Researcher: The target is the type II toxin-antitoxin system HicB family antitoxin from Campylobacter cuniculorum.

Target sequence: MKKGQKYYTSLPYKMIVQKIEKSKYNEEEFVAFYKEYPKITGIGKSEVKAITELKKAFKEFIEQCLKNNVEIKEPILKEKKVKVMILMRQNTLKRIGEKVSNRSKFLDLAANYILDRGINLETD

Starting nanobody, numbered sequentially along the chain: QVQLQESGGGLVQAGGSLRLSCAVSGIFFRYSVMYWYRQAPGKQRELVAIITPVGTIEYADSAKGRFTISRDNTKNTVYLQMDNLKPEDTAVYYCNALEGGTHYWGQGTQVTVSS

Here is the predicted structure of the unmutated complex.
Amino acid sequence: MKKGQKYYTSLPYKMIVQKIEKSKYNEEEFVAFYKEYPKITGIGKSEVKAITELKKAFKEFIEQCLKNNVEIKEPILKEKKVKVMILMRQNTLKRIGEKVSNRSKFLDLAANYILDRGINLETD
Amino acid sequence: QVQLQESGGGLVQAGGSLRLSCAVSGIFFRYSVMYWYRQAPGKQRELVAIITPVGTIEYADSAKGRFTISRDNTKNTVYLQMDNLKPEDTAVYYCNALEGGTHYWGQGTQVTVSS
Repeated sequence: MKKGQKYYTSLPYKMIVQKIEKSKYNEEEFVAFYKEYPKITGIGKSEVKAITELKKAFKEFIEQCLKNNVEIKEPILKEKKVKVMILMRQNTLKRIGEKVSNRSKFLDLAANYILDRGINLETD
Repeated sequence: QVQLQESGGGLVQAGGSLRLSCAVSGIFFRYSVMYWYRQAPGKQRELVAIITPVGTIEYADSAKGRFTISRDNTKNTVYLQMDNLKPEDTAVYYCNALEGGTHYWGQGTQVTVSS
């Protein structure tokens, strides 16, 4: 089944609502946006109005993406991390450690880079 | 980079009309909030009009009934049609965009209304 408007608008995008205080250069207002789509902006004189404007703008954005077959990114739910033991050459670990401080993160990113691009490695 | 460039200002007689334009680049214009502000010499900058991505429009009391804000999302441009201009409308007019909590300002265009 093709994902539609209702599917995307029901996803748990992280909403950020901020109060912008009146200054020399702007009026007091509430601003709302989604972390995953921060360039889509709602504003209002109350949190409720800002959120309402944002939800309406986001619904229009989703509709346009679906019409134009543009991919809509989904909110990143924190995936569970598991501890696994792997055997790796000492020199490979040393080389990784010279470039990054978080080896687990590096390895996860590298593996997904290979997997996402369908790169064939000669492991046999 | 974000660029907002106002145009259409100038000298006009009282009772006349001007149309200001603001061309915008470097932001997701269709889903940003657009504003017009103005600042007369020696005075604080004041809001003139707001238009949101969903077409909600607000006007300052001084502009209501005489000024019309609009946007053209295909040209990434916001407009301010100013009718029945008065000498007190003399000011530098500024375009402003709000994207994700950040305000971006143009450099302004001078409007001078002679009596």

Modeller: All structures and binding effects here are predicted; none come from measurements.

Researcher: In the binder, Tyr35 and Thr56 hydrogen-bond to target Glu29 and Glu53, Leu98 rests on target Val31 and Thr41, and Gly100's backbone bonds to target Pro38 and Thr41. Is Tyr35→His + Thr56→Val + Leu98→Gln + Gly100→Ala predicted to strengthen or weaken binding?

Modeller: To weaken it greatly. No reliable pose emerges, so the cause is unclear.

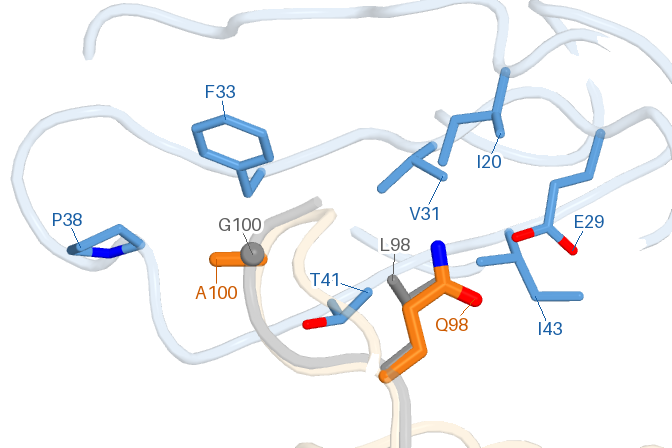
Leu98→Gln and Gly100→Ala on the earlier pose, with old side chains gray, new ones orange, and target residues, including Val31 and Thr41, blue. The close-ups each come from a single predicted structure, whose polar contacts are dashed; some don't hold up in repeat predictions, and the text doesn't count them.

Researcher: Binder Arg30 leans on target Gln64, and Gly101 grazes target Phe33 and nearby strand residues. Does Arg30→Gln + Thr56→Ser + Leu98→His + Gly101→Tyr gain affinity?

Modeller: No, predicted affinity falls. Tyr101 reaches target Phe33 and Arg117, and Ser56 keeps its hydrogen bond, but Gln30 only brushes Gln64 and His98 leaves Thr41. The lost packing may outweigh the gains.

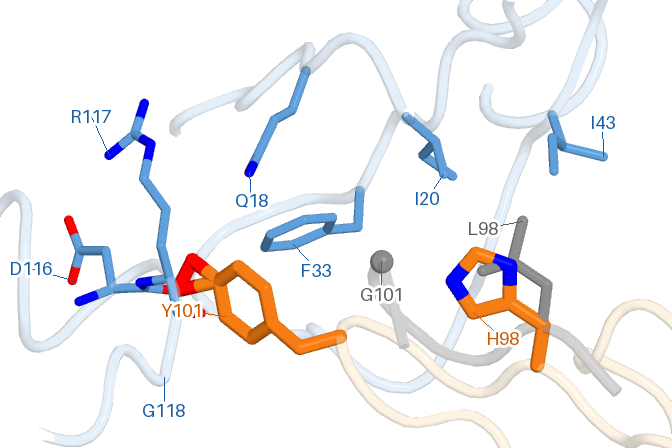
Leu98→His and Gly101→Tyr near target Ile20, Phe33 and Arg117.

Researcher: Binder Tyr31 in CDR1 lies against target Ile40 and Phe61, its backbone bonded to Thr41. Does Tyr31→Leu + Thr56→Tyr + Leu98→Thr + Gly101→Trp strengthen binding?

Modeller: No, predicted binding is far weaker, with no dependable pose to show which mutation matters.

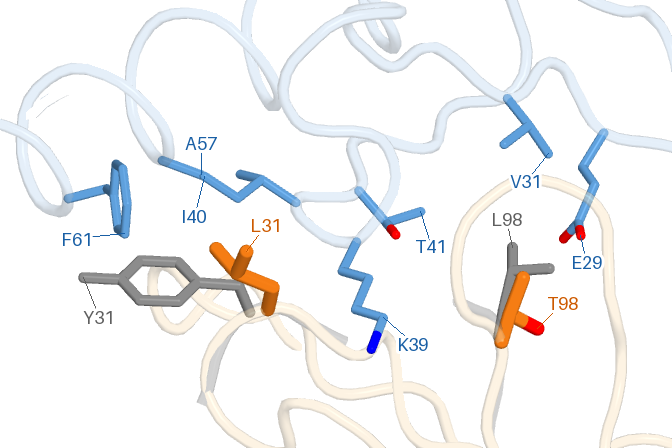
Tyr31→Leu and Leu98→Thr on the earlier pose, near target Val31, Ile40 and Phe61.

Researcher: Does Tyr31→Arg alone, at that same spot, improve or worsen binding?

Modeller: It sharply worsens the prediction, and the pose is again uncertain. A charged side chain probably suits the nonpolar Ile40 and Phe61 poorly.

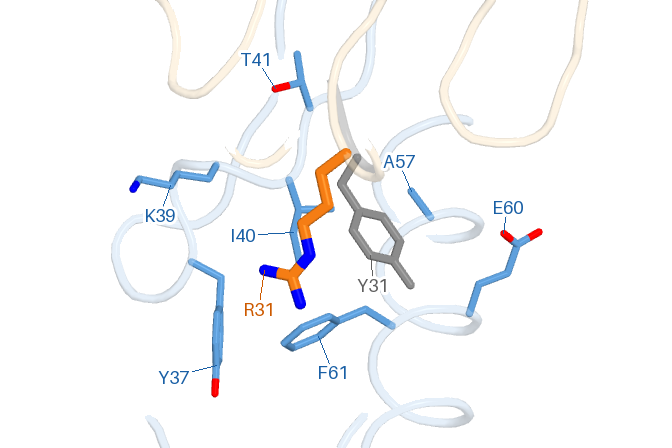
Tyr31→Arg on the earlier pose, near target Ile40 and Phe61.

Researcher: Binder Pro53 skims target Thr41, Ala57 and Glu60, and His103 hydrogen-bonds to target Glu29. Which way does Tyr31→Phe + Pro53→Ser + Thr56→Ser + His103→Arg push binding?

Modeller: Upward in the prediction, making this the running best. Phe31 adds packing on target Ala57 and Glu60, and Arg103 forms a salt bridge with Glu29. Binder Arg30 and Glu58 also pair with target Glu60 and Lys45. Charge pairing may help, but no single mutation can take the credit.

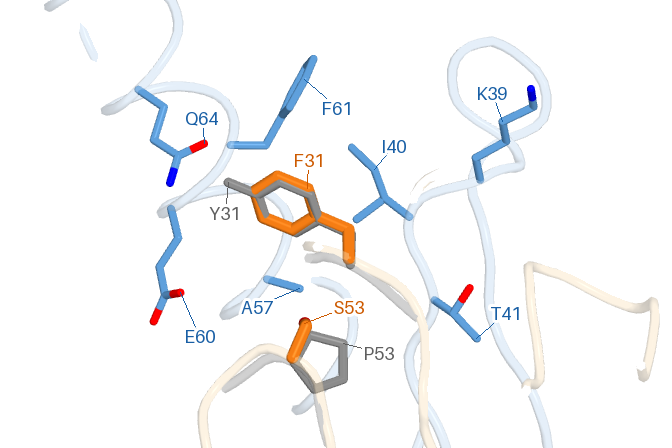
Tyr31→Phe and Pro53→Ser near target Ile40, Ala57, Glu60 and Phe61.

Researcher: Binder Phe28 packs against target Lys39 and Phe61, Ile50 grazes target Ile43, and Ser56 bonds to target Glu53. Is Phe28→Leu + Ile50→Leu + Ser56→Met + Gly100→Glu expected to strengthen or weaken binding?

Modeller: To weaken it greatly. Leu50 settles on Ile43, but Leu28 leaves Phe61 and Glu100 loses the backbone bond to Thr41. Binder positions 52 and 56 both stop hydrogen-bonding to Glu53. Those missing bonds are plausible causes.

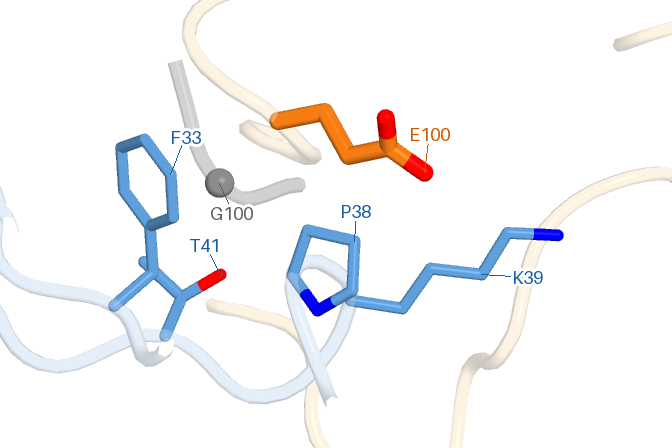
Gly100→Glu near target Pro38, Lys39 and Thr41.

Researcher: Binder Val54 in CDR2 sits on the target helix at Lys56, Ala57 and Glu60. Does Val54→Ala gain affinity?

Modeller: No, computed affinity drops. Alanine reaches only Lys56, suggesting that valine's branches are useful for covering the helix.

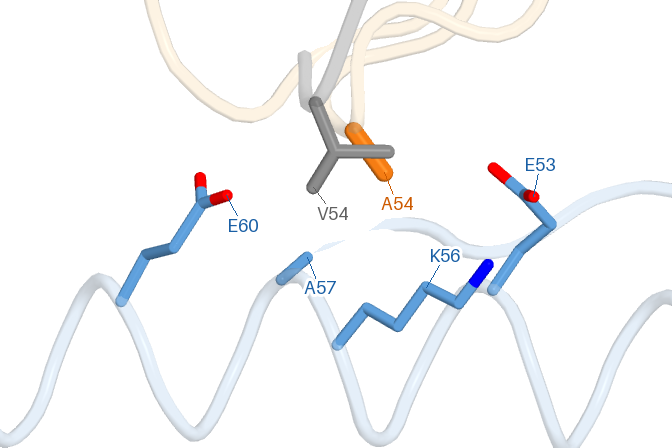
Val54→Ala near target Lys56, Ala57 and Glu60.

Researcher: Binder Gly101 in CDR3 hardly meets target Gln18 and Phe33. Does Gly101→Pro strengthen binding?

Modeller: Yes, predicted binding strengthens, and this becomes the running best. Proline packs against Phe33, probably supplying a compact nonpolar surface while stiffening the loop.

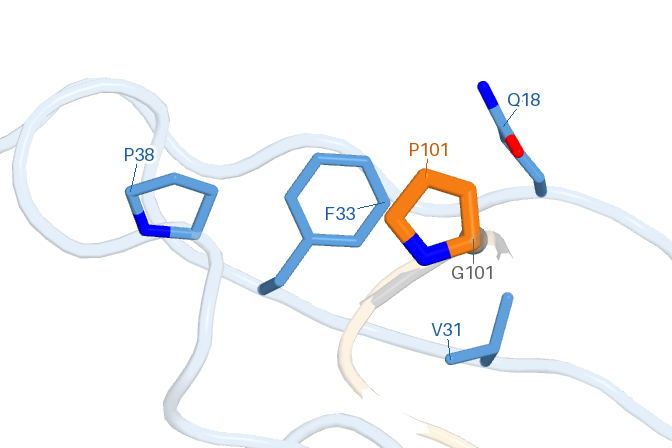
Gly101→Pro near target Gln18 and Phe33.

Researcher: Binder Val33 rests on target Thr41 and Ile43, which adjoin Leu98's patch. Does Phe28→Ile + Val33→Phe + Leu98→Lys + Pro101→Leu improve or worsen binding?

Modeller: It worsens the prediction severely, leaving no trustworthy pose. Crowding at 33 or a buried charge at 98 could contribute, but neither is isolated.

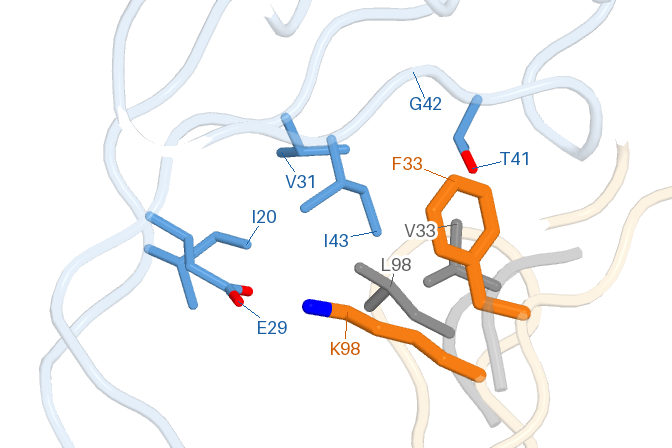
Leu98→Lys and Val33→Phe near target Val31, Thr41 and Ile43.

Researcher: Binder Glu99 lies along target Lys39, Tyr35 bonds to target Glu29, and Ser53 has only glancing contacts. Where does Phe28→Pro + Tyr35→Arg + Ser53→Ala + Glu99→Lys push binding?

Modeller: Steeply downward in the prediction, without a credible pose. Lys99 might repel Lys39, though any of these mutations could be responsible.

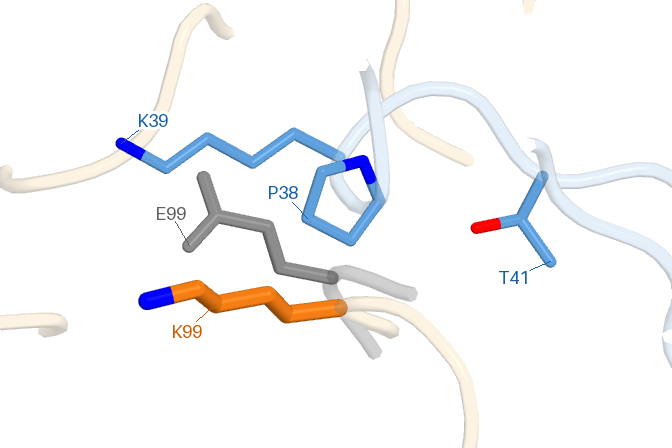
Glu99→Lys near target Pro38 and Lys39.

Researcher: Binder Phe31 touches target Ile40, Ala57, Glu60 and Phe61. Is Phe31→Tyr predicted to strengthen or weaken binding?

Modeller: Neither; it stays about the same, so Phe31 remains. Tyrosine loses Glu60 but keeps the other contacts, suggesting that the ring matters more than the hydroxyl.

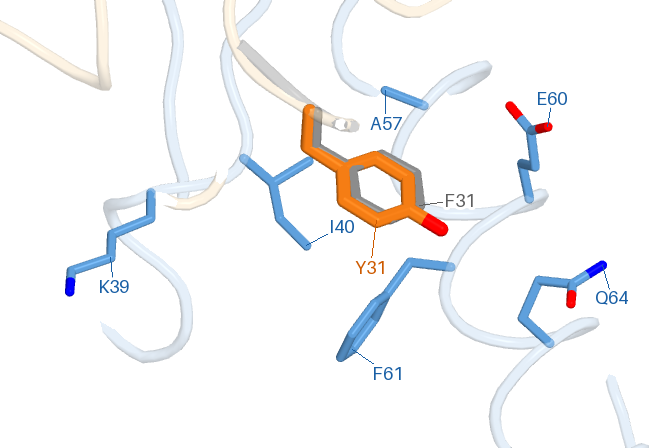
Phe31→Tyr near target Ile40, Ala57 and Phe61.

Researcher: Binder Ser56 hydrogen-bonds to target Glu53. Does Ser56→Thr gain affinity?

Modeller: No, predicted affinity is essentially unchanged, and serine stays. Threonine makes the same bond, so either small hydroxyl side chain seems to serve.

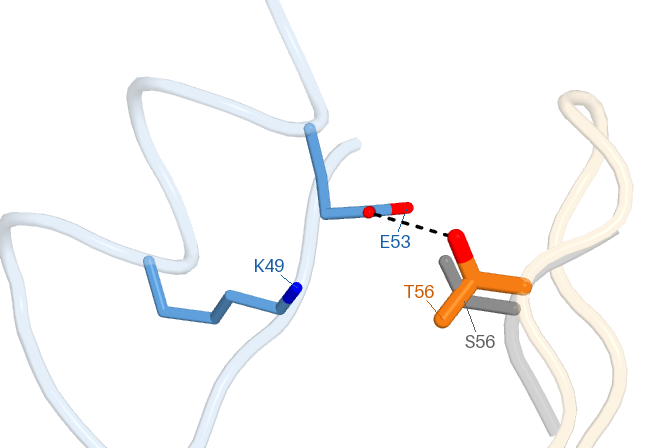
Ser56→Thr near target Lys49 and Glu53.

Researcher: Does Phe28→Leu alone, where the ring meets target Lys39 and Phe61, strengthen binding?

Modeller: No, modelled binding stays about the same, and Phe28 is kept. Leucine holds Lys39 but loses Phe61, so that contact looks dispensable. This mutation alone probably doesn't explain the earlier drop in the variant containing it.

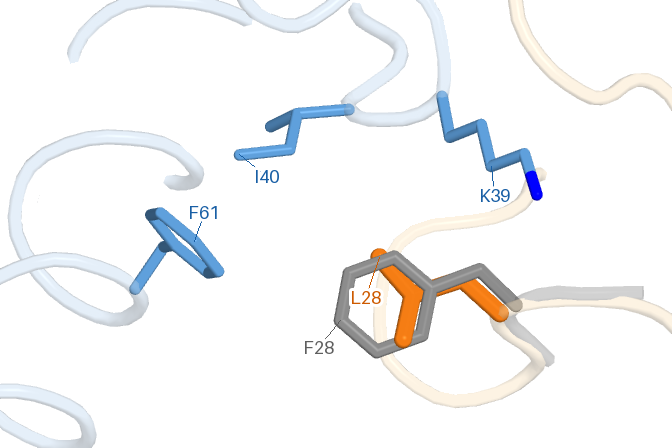
Phe28→Leu near target Lys39 and Phe61.

Researcher: Does Glu99→Met, in CDR3 against target Lys39, improve or worsen binding?

Modeller: It greatly worsens the prediction. Methionine still touches Lys39, so the local contact doesn't explain it. Elsewhere, binder Tyr35 and Thr52 lose their hydrogen bonds, and binder Glu58 nears the like-charged target Glu29. Perhaps losing a polar group here shifts the fit.

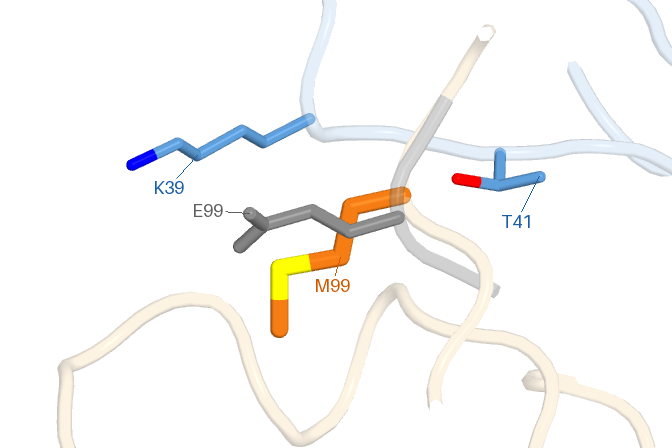
Glu99→Met near target Lys39 and Thr41.

Researcher: Binder Arg30 pairs with target Glu60, Tyr35 bonds to target Glu29, and Ile50 now just grazes Glu29. Which way does Phe28→Asn + Arg30→Val + Tyr35→Gly + Ile50→Leu push binding?

Modeller: Far downward in the prediction. Asn28, Val30 and Gly35 make no lasting contact with the target. Leu50 gains Ile43, apparently too little to offset the loss of so much CDR1 contact.

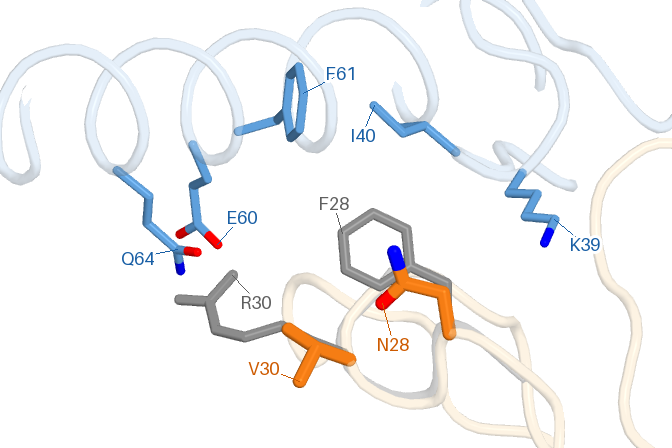
Phe28→Asn and Arg30→Val near target Lys39, Glu60 and Phe61.

Researcher: Binder Ser53 skims target Thr41, Ala57 and Glu60. Is Ser53→Pro expected to strengthen or weaken binding?

Modeller: To strengthen it, giving a new running best with the original proline restored. Its own contacts remain faint, but binder Phe31 gains another backbone hydrogen bond to Thr41, and binder Thr52 packs against target Glu53. Proline may help by holding CDR2 in shape.

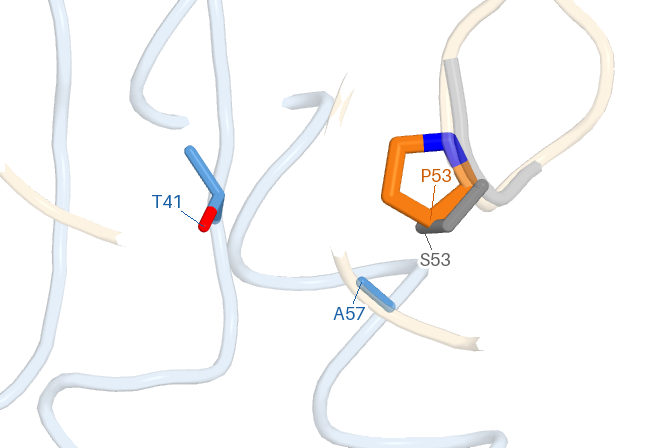
Ser53→Pro near target Thr41 and Ala57.

Researcher: Binder Gly100 bonds through its backbone to target Thr41. Does Gly100→Tyr gain affinity?

Modeller: No, predicted affinity falls sharply. Tyrosine hydrogen-bonds to target Gln18 and packs on Ile20 and Val31, but the Thr41 bond disappears, as do the contacts of binder Phe28 and Arg30's salt bridge. Glycine probably allows a close fit that side chains disturb, consistent with the variants carrying alanine or glutamate here.

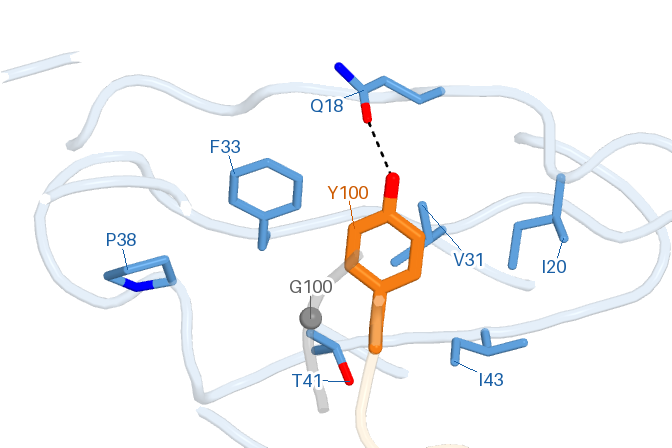
Gly100→Tyr near target Gln18, Ile20, Val31 and Thr41.

Researcher: Does Glu99→Gln, beside target Lys39, strengthen binding?

Modeller: No, computed binding is about level, so Glu99 stays. Glutamine keeps the Lys39 contact, though binder Phe31 loses its extra bond to Thr41. Set beside methionine, this suggests that polarity matters here more than negative charge.

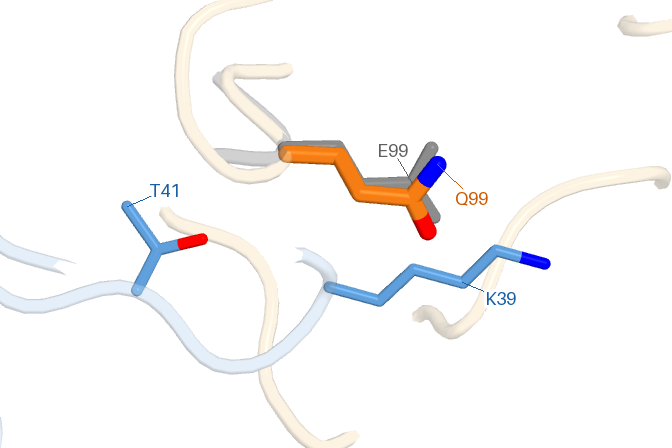
Glu99→Gln near target Lys39 and Thr41.

Researcher: Binder Thr52 and Ser56 both bond to target Glu53, Phe31 covers target Ile40 and Phe61, and Pro53 touches little. Does Phe31→Ile + Thr52→Lys + Pro53→Leu + Ser56→Asn improve or worsen binding?

Modeller: It worsens the prediction greatly. Asn56 keeps Glu53 and Leu53 reaches target Lys56 and Ala57, but Lys52 pairs with target Glu28 instead. Ile31 loses Phe61 and the backbone bonds to Thr41, and binder Tyr35 leaves Glu29. The new contacts apparently cannot replace these.

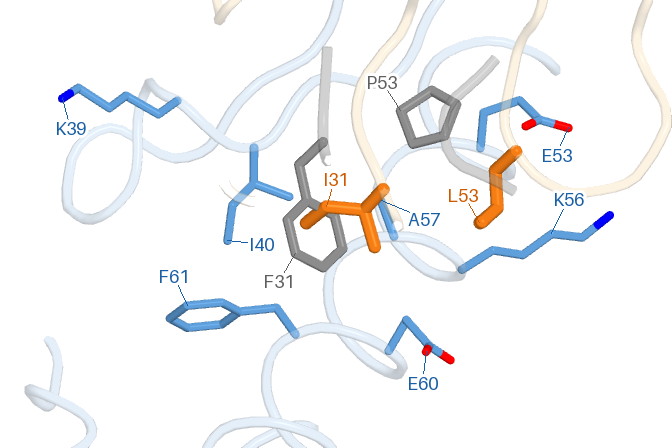
Phe31→Ile and Pro53→Leu near target Ile40, Lys56, Ala57 and Phe61.

Researcher: Which design is best overall?

Modeller: The one carrying Tyr31→Phe + Thr56→Ser + Gly101→Pro + His103→Arg. It is predicted to bind far better than the start, with a confidently modelled interface.

Final sequence: QVQLQESGGGLVQAGGSLRLSCAVSGIFFRFSVMYWYRQAPGKQRELVAIITPVGSIEYADSAKGRFTISRDNTKNTVYLQMDNLKPEDTAVYYCNALEGPTRYWGQGTQVTVSS

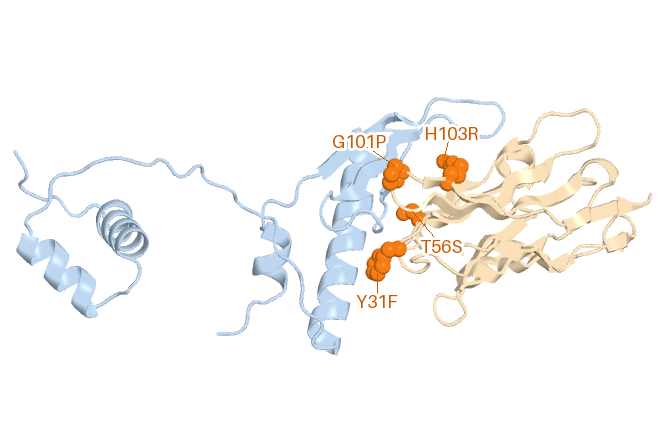
The final complex, with the target pale blue, the binder pale orange, and side chains that differ from the start as orange spheres.

Researcher: What does this target want from a binder?

Modeller: The predictions favor a nonpolar center with backbone hydrogen bonds to target Thr41. In the binder, that means phenylalanine or tyrosine at 31 against target Ile40 and Phe61, glycine at 100, valine at 54 on the helix, and proline at 101 against target Phe33. Proline also suits 53. Binder Val33 and Leu98 cover target Thr41 and Ile43, though neither was changed alone.

Around that center, the favored design meets target Glu53 with small hydroxyl side chains at 52 and 56, and Glu29 with Tyr35 and Arg103. Binder Arg30 and Glu58 pair with target Glu60 and Lys45. Arg103 probably helps, since undoing its companion mutations costs nothing evident, but it was never isolated. Position 99 accepts glutamate or glutamine, and 28 tolerates leucine.

The predictions argue against arginine at 31, shrinking 54, methionine at 99 and bulk at 100, and against adding side-chain contacts at the expense of the backbone bonds to Thr41.